# Mutating a nanobody against a DUF4377 protein

The target is a DUF4377 domain-containing protein from Bacteroidota: MKNIIFLSLFAIILFANCQDEVTPPDNNNDLVEATITMPNPMACPTICCSGWFIDIDGVQHHFIDFPEDSDFTSADIENYPVEVLISYEDSDECWEITIVLLEIEAN

The starting nanobody, numbered sequentially along its chain: EVQLVESGGGLVQTGGSLRLSCTASGSISSFLIMGWYRQVPGTQYELVAGIFGNGYTFYEDSVKGRFTISRDNAKNTLYLQMNSLKPEDTGMYYCAGLLSGYTELSWGQGTQVTVSS

Here is the predicted structure of the unmutated complex.
């Protein structure tokens, strides 16, 4: 009985350790699902009050521009919310939730 | 239509604290997003803090760690706790938000904050 319980606990520990990664994807082929929820409605004269709000795994983010060479742009959005596949990095500008989109595709 | 009324501004010394309140005439839970704007004399408005309907908050870098936005749905009130105030925080502070189903922000009338050196 002790050895069976020990093996079960050991397997649980190994499984938990293998699933403890919290790093975002850094491969351009490994895009993540996100939802562009709305254009930023909070008006002000700075660039920070432009752009869109985007939900990534239930966490609210903000971005100012689509990637420069993107085939998918705001012109392709007829209705909100819109599901997309993205890669991104955190931005030092504007708000703590502001990101820079590196890639975006329709989902 | 929902009206927003700010209060809690005033004169405070550098390093001091103030808590701003924004009371809504209707349910505050109907806002998709709310925020506090400020207008420093001679400048344009800036959004210093925001809160989403799900409770997520965000801050401009110049106030991060000093200001805290929060809301109390039971009191229909949005708050801005301002700590470690600096003369640069002097300005007119406005509560604003987007009601679900609307395309334009609802705005308060503003409350003055003056930080003396």
């Amino acid at each position: 009985m002790k050895n069976i319980i020990f093996l079960s606990l050991f397997a649980i520990i190994l499984f938990a350790n293998c699933q403890d990664e919290v790093t975002p994807p850094d491969n351009n082929n490994d895009l993540v699902e996100a939802t562009i929820t709305m254009p930023n409605p909070m008006a002000c004269p700075t660039i920070c009050c432009s752009g869109w709000f985007i939900d990534i795994d239930g966490v609210q983010h903000h971005f100012i521009d689509f990637p420069e060479d993107s085939d998918f742009t705001s012109a392709d959005i007829e209705n909100y919310p819109v599901e997309v596949l993205i890669s991104y990095e955190d931005s030092d500008e504007c708000w703590e939730i502001t990101i820079v989109l590196l890639e975006i595709e329709a989902n | 239509e929902v009206q927003l009324v700010e209060s809690g501004g005033g004169l405070v010394q550098t390093g001091g604290s103030l808590r701003l309140s924004c009371t809504a005439s209707g349910s505050i839970s109907s806002f998709l997003i709310m925020g506090w704007y400020r207008q420093v004399p001679g400048t344009q408005y800036e959004l210093v803090a925001g809160i989403f309907g799900n409770g997520y908050t965000f801050y401009e870098d110049s106030v991060k760690g000093r200001f805290t936005i929060s809301r109390d749905n039971a009191k229909n009130t949005l708050y801005l706790q301002m700590n470690s105030l600096k003369p640069e925080d002097t300005g007119m502070y406005y509560c604003a938000g987007l009601l679900s189903g609307y395309t334009e922000l609802s705005w308060g009338q503003g409350t003055q904050v003056t930080v003396s050196s």

Every structure and every verdict on binding here comes from computation, not experiment.

## G35L and F52Y

How should the G35L/F52Y mutant rank against the template, the best design so far? Far below it in predicted binding. In the nanobody's CDR1, Gly35 grazes target Met42, while Phe52 in CDR2 rests against target Phe53, Gln60 and Ile97. The mutant cannot be placed reliably, so its contacts are unknown. Leucine may crowd Met42, or tyrosine's hydroxyl may suit its greasy surroundings poorly.

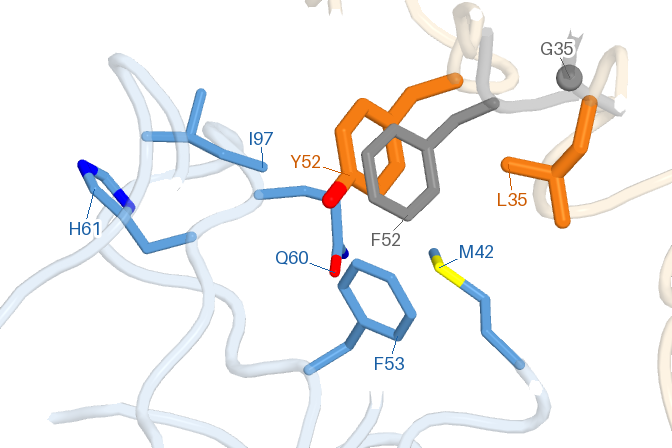
F52Y and G35L, with old side chains in gray, new ones in orange and target residues, including Met42, Phe53 and Ile97, in blue. These views use one predicted model apiece and draw its polar contacts as dashes; only those that persist from model to model count as bonds in the text.

## Y56R and F58M

What is the expected effect of Y56R with F58M? Much weaker binding. In CDR2, Tyr56 lies against target Val59 and Gln60, and Phe58 against target Phe53, Trp95 and Ile97. No dependable binding mode emerges, perhaps because flexible chains replace rigid rings, though either mutation could be responsible.

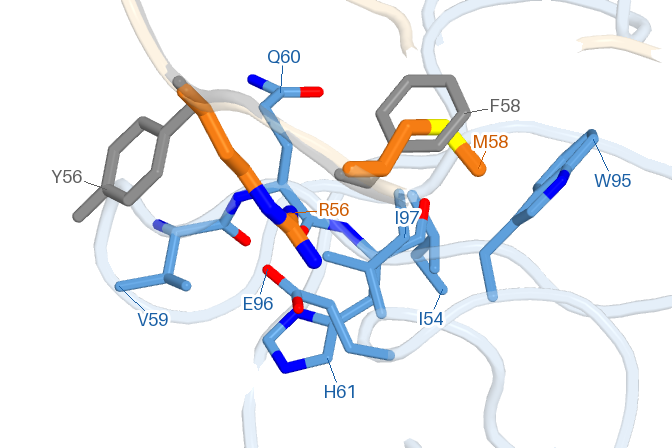
F58M and Y56R overlaid on the template's pose, near target Val59, Gln60 and Trp95.

## F58Y and A96L

Is F58Y/A96L worth synthesizing for tighter binding? No, it is predicted to bind far worse. F58Y brings a hydroxyl to a hydrophobic patch, and A96L enlarges a CDR3 residue that only brushes target Met42. Desolvation or crowding could explain the drop, but the mutant's placement is too uncertain to tell.

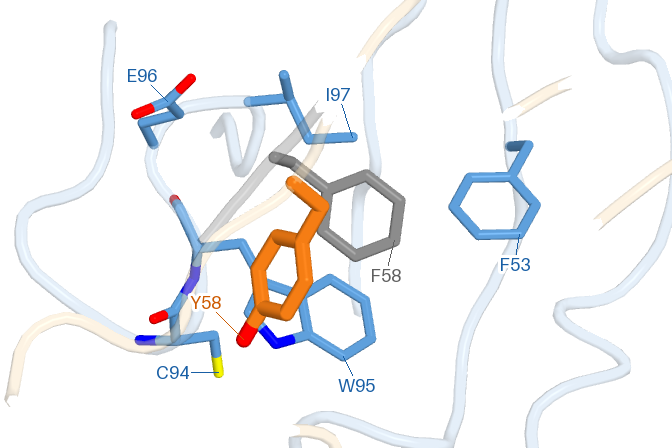
F58Y overlaid on the template's pose, near target Phe53, Trp95 and Ile97.

## F52Q and L105S

Will the target be held less tightly after F52Q and L105S? Yes, far less tightly in the prediction. Leu105 in CDR3 covers target Pro41 and Met42, while Phe52 reaches target Phe53 and Ile97. Both become smaller and polar, plausibly giving up buried hydrophobic surface, and the model finds no convincing complex.

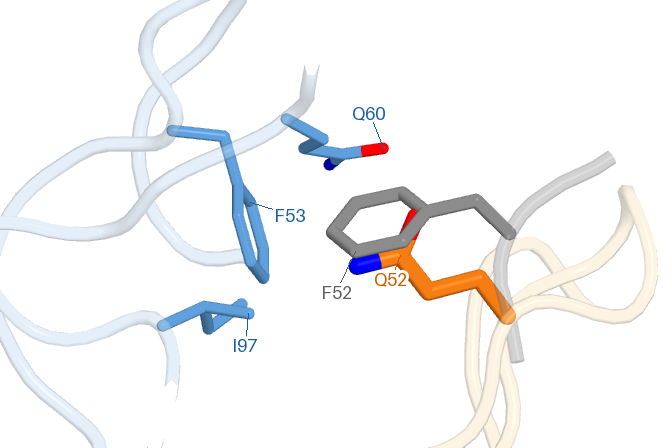
F52Q beside target Phe53, Gln60 and Ile97.

## T57S and F58Y

What is the predicted effect of T57S with F58Y? Negative, and strongly so, with no trustworthy pose. Thr57 in CDR2 only skims target Glu96, so its methyl group seems a small thing to lose. Suspicion falls on F58Y, now shared by two poor mutants, though never tested alone.

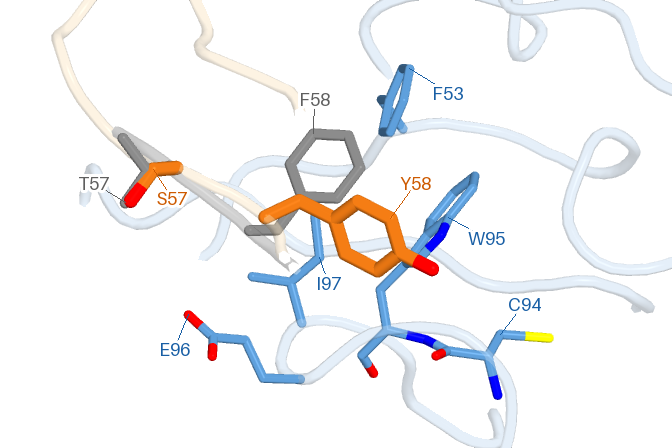
F58Y and T57S overlaid on the template's pose, near target Trp95, Glu96 and Ile97.

## I33V and T57S

Where does I33V/T57S stand against the template? Below it in predicted binding. Ile33 in CDR1 nestles against target Pro41, Met42 and Phe53, whereas Thr57 is peripheral. Valine is one carbon shorter and may leave a gap, although the pose is too doubtful to confirm this.

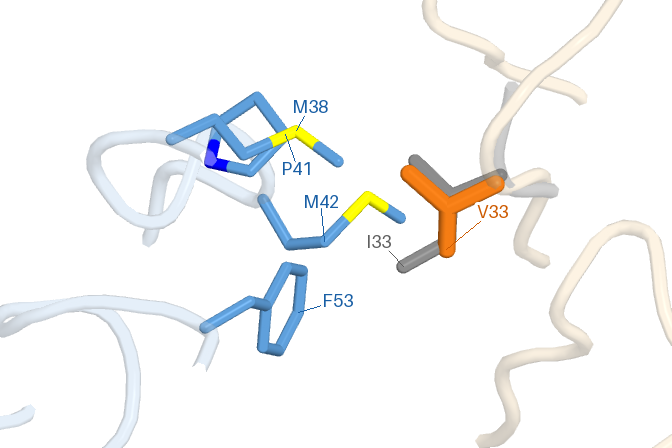
I33V beside target Pro41, Met42 and Phe53.

## F52H and Y56N

What should we expect from F52H with Y56N? Greatly diminished binding, with the arrangement unresolved. Histidine offers target Phe53 and Ile97 a smaller, more polar ring than Phe52 does, and asparagine removes the ring lying along target Val59 and Gln60. Their effects cannot be separated.

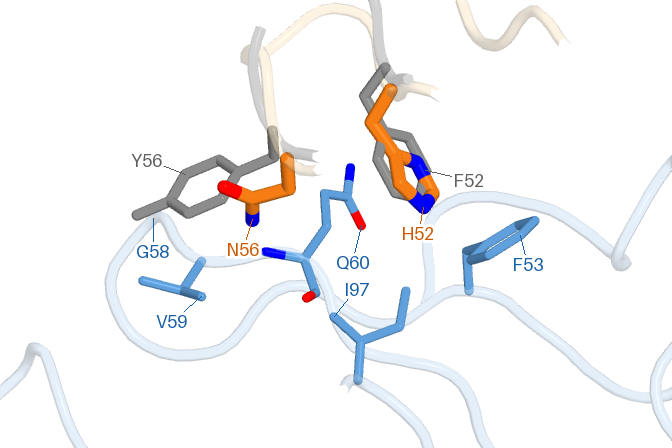
F52H and Y56N near target Phe53, Val59, Gln60 and Ile97.

## I33M and T57K

Would I33M/T57K be worth making? No, its computed binding is far poorer. Lysine might seem a natural partner for nearby target Glu96, but no credible pose appears to support a salt bridge. Methionine stays hydrophobic, yet may fit against target Pro41, Met42 and Phe53 less snugly than branched Ile33.

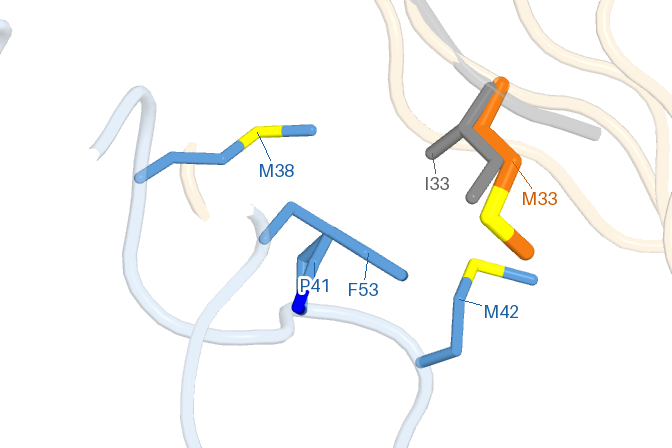
I33M overlaid on the template's pose, near target Pro41, Met42 and Phe53.

## Y56T and T57S

Does the grip loosen after Y56T and T57S? No, it is predicted to become much tighter. Thr56 gives up tyrosine's contact with target Val59 but still leans on Gln60 and now hydrogen-bonds to its backbone. Ser57 grazes target Ile97 instead of Glu96.

Elsewhere, nanobody Leu32, Tyr45 and Leu47 gain contacts with target Met38, Ala43 and Cys49, respectively, while nanobody Lys64 stops packing against Glu96. A short hydroxyl-bearing residue at 56 may let the whole nanobody settle better, though neither mutation is isolated. This mutant becomes the template.

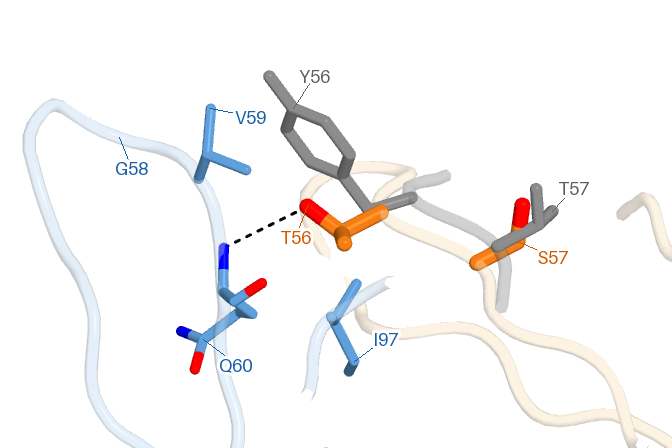
Y56T and T57S near target Val59, Gln60 and Ile97.

## F58M and L105I

What is the effect of F58M with L105I, in brief? Strongly negative for predicted binding, and the pose becomes unreliable. Both mutations keep hydrophobic character but alter shape. Methionine lacks the flat face that Phe58 offers target Phe53 and Trp95, and isoleucine shifts the branch near target Pro41 and Met42.

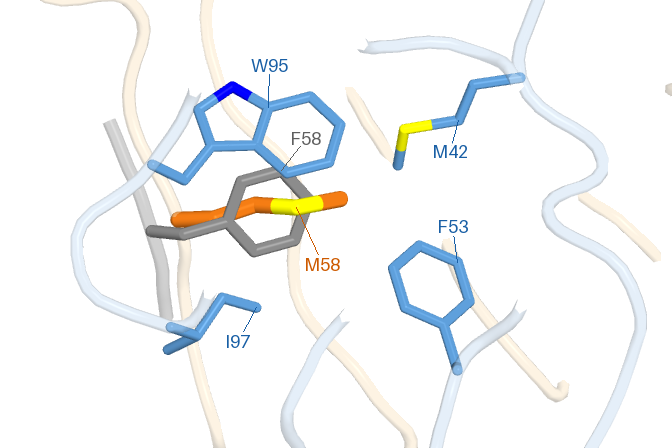
F58M beside target Phe53, Trp95 and Ile97.

## S57W and L105I

How does S57W/L105I rank against the template? About level in predicted binding, so the template stays. Despite its bulk, Trp57 only brushes target Glu96 and Ile97. Ile105 keeps target Pro41 but loses Met42, and nanobody Phe58 slips off target Phe53. That L105I is tolerated here suggests F58M was the previous mutant's main problem.

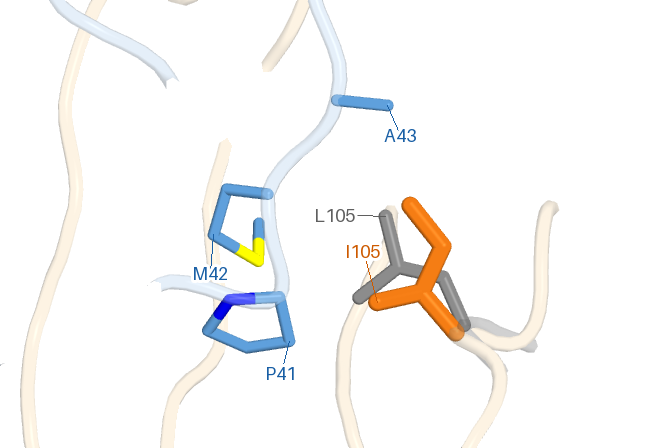
L105I beside target Pro41, Met42 and Ala43.

## F52K and F58S

What are F52K and F58S expected to do to binding? Weaken it greatly. In this template, Phe52 meets target Met38, Phe53 and Gln60, and Phe58 meets target Phe53, Trp95 and Ile97. A charge and a small hydroxyl are probably poor substitutes on this largely nonpolar surface, and no firm pose results.

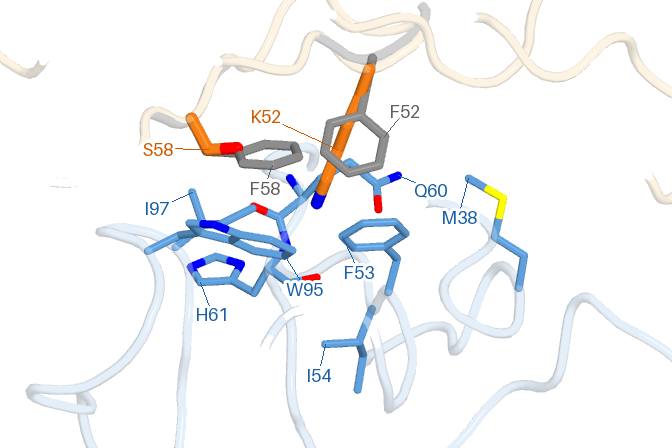
F52K and F58S overlaid on the template's pose, near target Met38, Phe53 and Trp95.

## F52Y and Y59I

Is F52Y/Y59I a good candidate for synthesis? No, it is modelled as a far weaker binder, with an uncertain placement. Tyr59 in CDR2 makes only glancing contact with target Cys94 and Trp95. F52Y, now seen in two poor mutants, is the likelier cause, perhaps because its hydroxyl is hard to accommodate near target Phe53.

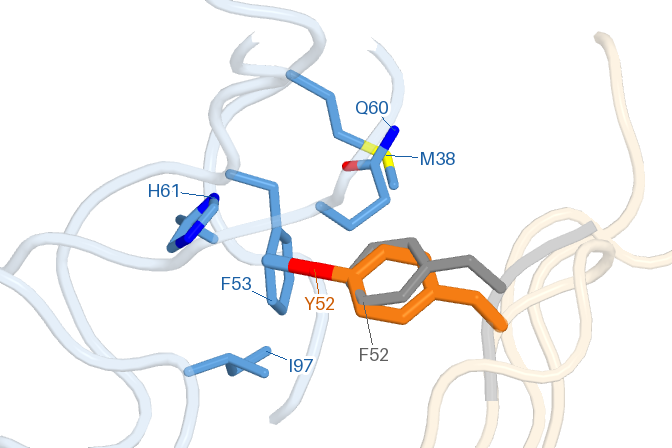
F52Y beside target Met38, Phe53 and Gln60.

## F58W and Y59M

Will binding be weaker after F58W and Y59M? Yes, much weaker by prediction. Trp58 keeps phenylalanine's target partners and adds Met42, while Met59 skims target Trp95 and Glu96. However, nanobody Leu32, Ile33 and Phe52 all lose target Met38. The larger ring may shift the nanobody, so that a local gain costs packing elsewhere.

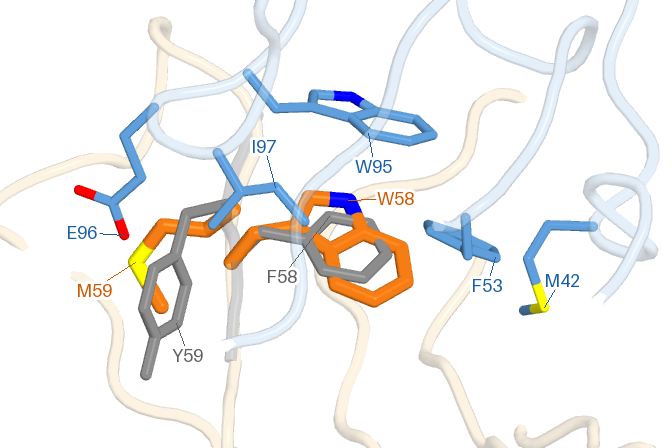
F58W and Y59M near target Met42, Phe53, Trp95 and Ile97.

## N54S and Y59V

How do N54S and Y59V affect predicted binding? Positively. In CDR2, Asn54 hydrogen-bonds to the backbone of target Gly58; Ser54 bonds to target Gln60 instead, and nanobody Thr56 now also bonds to the Gln60 side chain. Val59, like the tyrosine it replaces, just grazes target Cys94 and Trp95.

Nanobody Lys64 packs against target Glu96 again, while Tyr45 loses target Ala43 and Phe52 loses target Met38. Gln60's amide can both donate and accept hydrogen bonds, so the paired hydroxyls plausibly explain the gain, though Y59V may contribute. This mutant becomes the template.

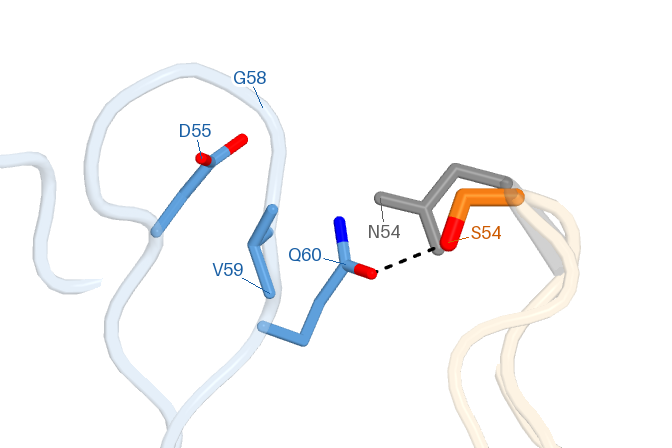
N54S near target Gly58, Val59 and Gln60.

## L98Q and L105W

Where should L98Q/L105W rank against the template? Far below it in computed binding, without a reliable pose. Both CDR3 leucines press on target Pro41, and Leu105 also on Met42. Glutamine may be too polar for this spot, or tryptophan too large.

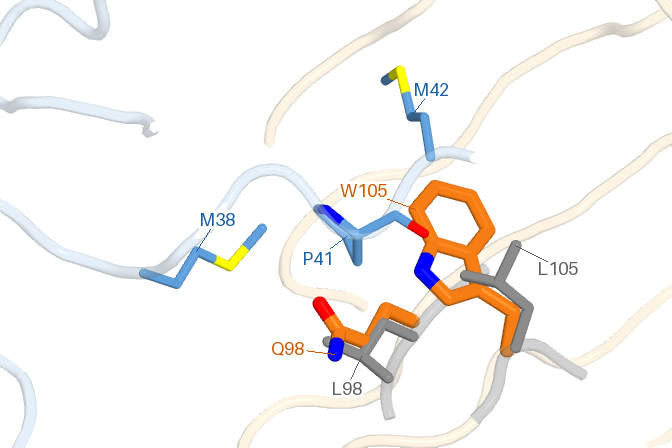
L105W and L98Q near target Met38, Pro41 and Met42.

## T56Y and F58R

What is the expected result of T56Y with F58R? Sharply reduced binding, and no well-defined complex. Restoring Tyr56 removes the threonine hydroxyl that bonds to target Gln60, while arginine brings a charge to target Phe53, Trp95 and Ile97. Both could plausibly hurt.

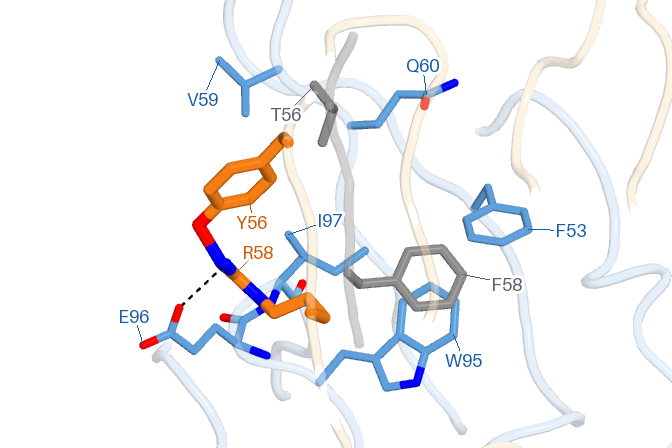
F58R and T56Y near target Phe53, Gln60, Trp95 and Ile97.

## V59I and L105K

Is V59I/L105K worth making for a tighter hold? No, it is predicted to bind worse. Ile59 still brushes target Trp95 but no longer Cys94. Lys105 hydrogen-bonds to the backbone of target Pro41, and nanobody Glu60 gains a hydrogen bond to target Trp95. These bonds apparently do not repay the loss of leucine's packing on Pro41 and Met42, and the template stays.

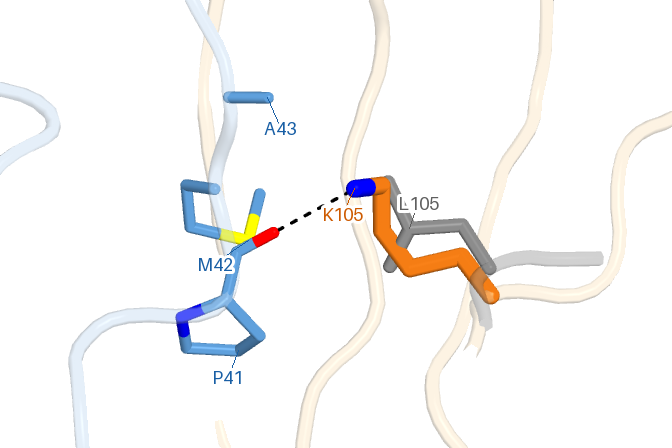
L105K beside target Pro41, Met42 and Ala43.

## What this target wants

The best design carries N54S, Y56T, T57S and Y59V, all in CDR2. It has a confidently modelled interface and is predicted to bind far better than the starting nanobody.

Its sequence: EVQLVESGGGLVQTGGSLRLSCTASGSISSFLIMGWYRQVPGTQYELVAGIFGSGTSFVEDSVKGRFTISRDNAKNTLYLQMNSLKPEDTGMYYCAGLLSGYTELSWGQGTQVTVSS

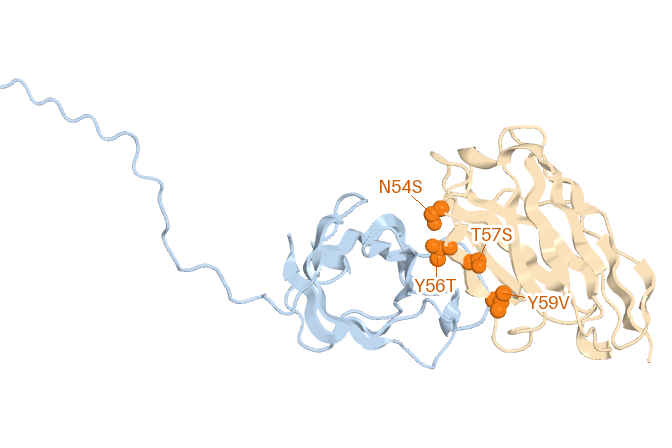
The final complex, with the target in pale blue, the nanobody in pale orange and side chains that differ from the start as orange spheres.

Because mutations come in pairs, preferences at single positions are inferences. The predictions favor phenylalanine at nanobody positions 52 and 58, which share target Phe53 and Ile97, with Phe58 also reaching Trp95. Every mutant that alters either ring fares far worse, even with tyrosine or tryptophan.

Around target Met38, Pro41 and Met42, they favor medium-sized aliphatic side chains: nanobody Leu32, Ile33, Leu98 and Leu105, with isoleucine tolerated at 105. Beside target Gln60, they favor small hydrogen-bonding residues, Ser54 and Thr56. Positions 57 and 59 lie at the rim, where the best design has serine and valine, and 57 can accept even tryptophan.

The framework also carries the modelled interface, though its contacts go untested. Nanobody Tyr37 packs against target Met42 and Ala43 and bonds to the Ala43 backbone. Gln44 and Tyr45 meet target Pro45 and Cys44, respectively, Leu47 meets target Met42, Cys49 and Trp95, and Lys64 forms a salt bridge with target Glu96.

The predictions argue against polar or charged residues on the hydrophobic patches, against extra bulk near Met42, as at nanobody positions 35 and 96, and against trading close packing for an isolated hydrogen bond.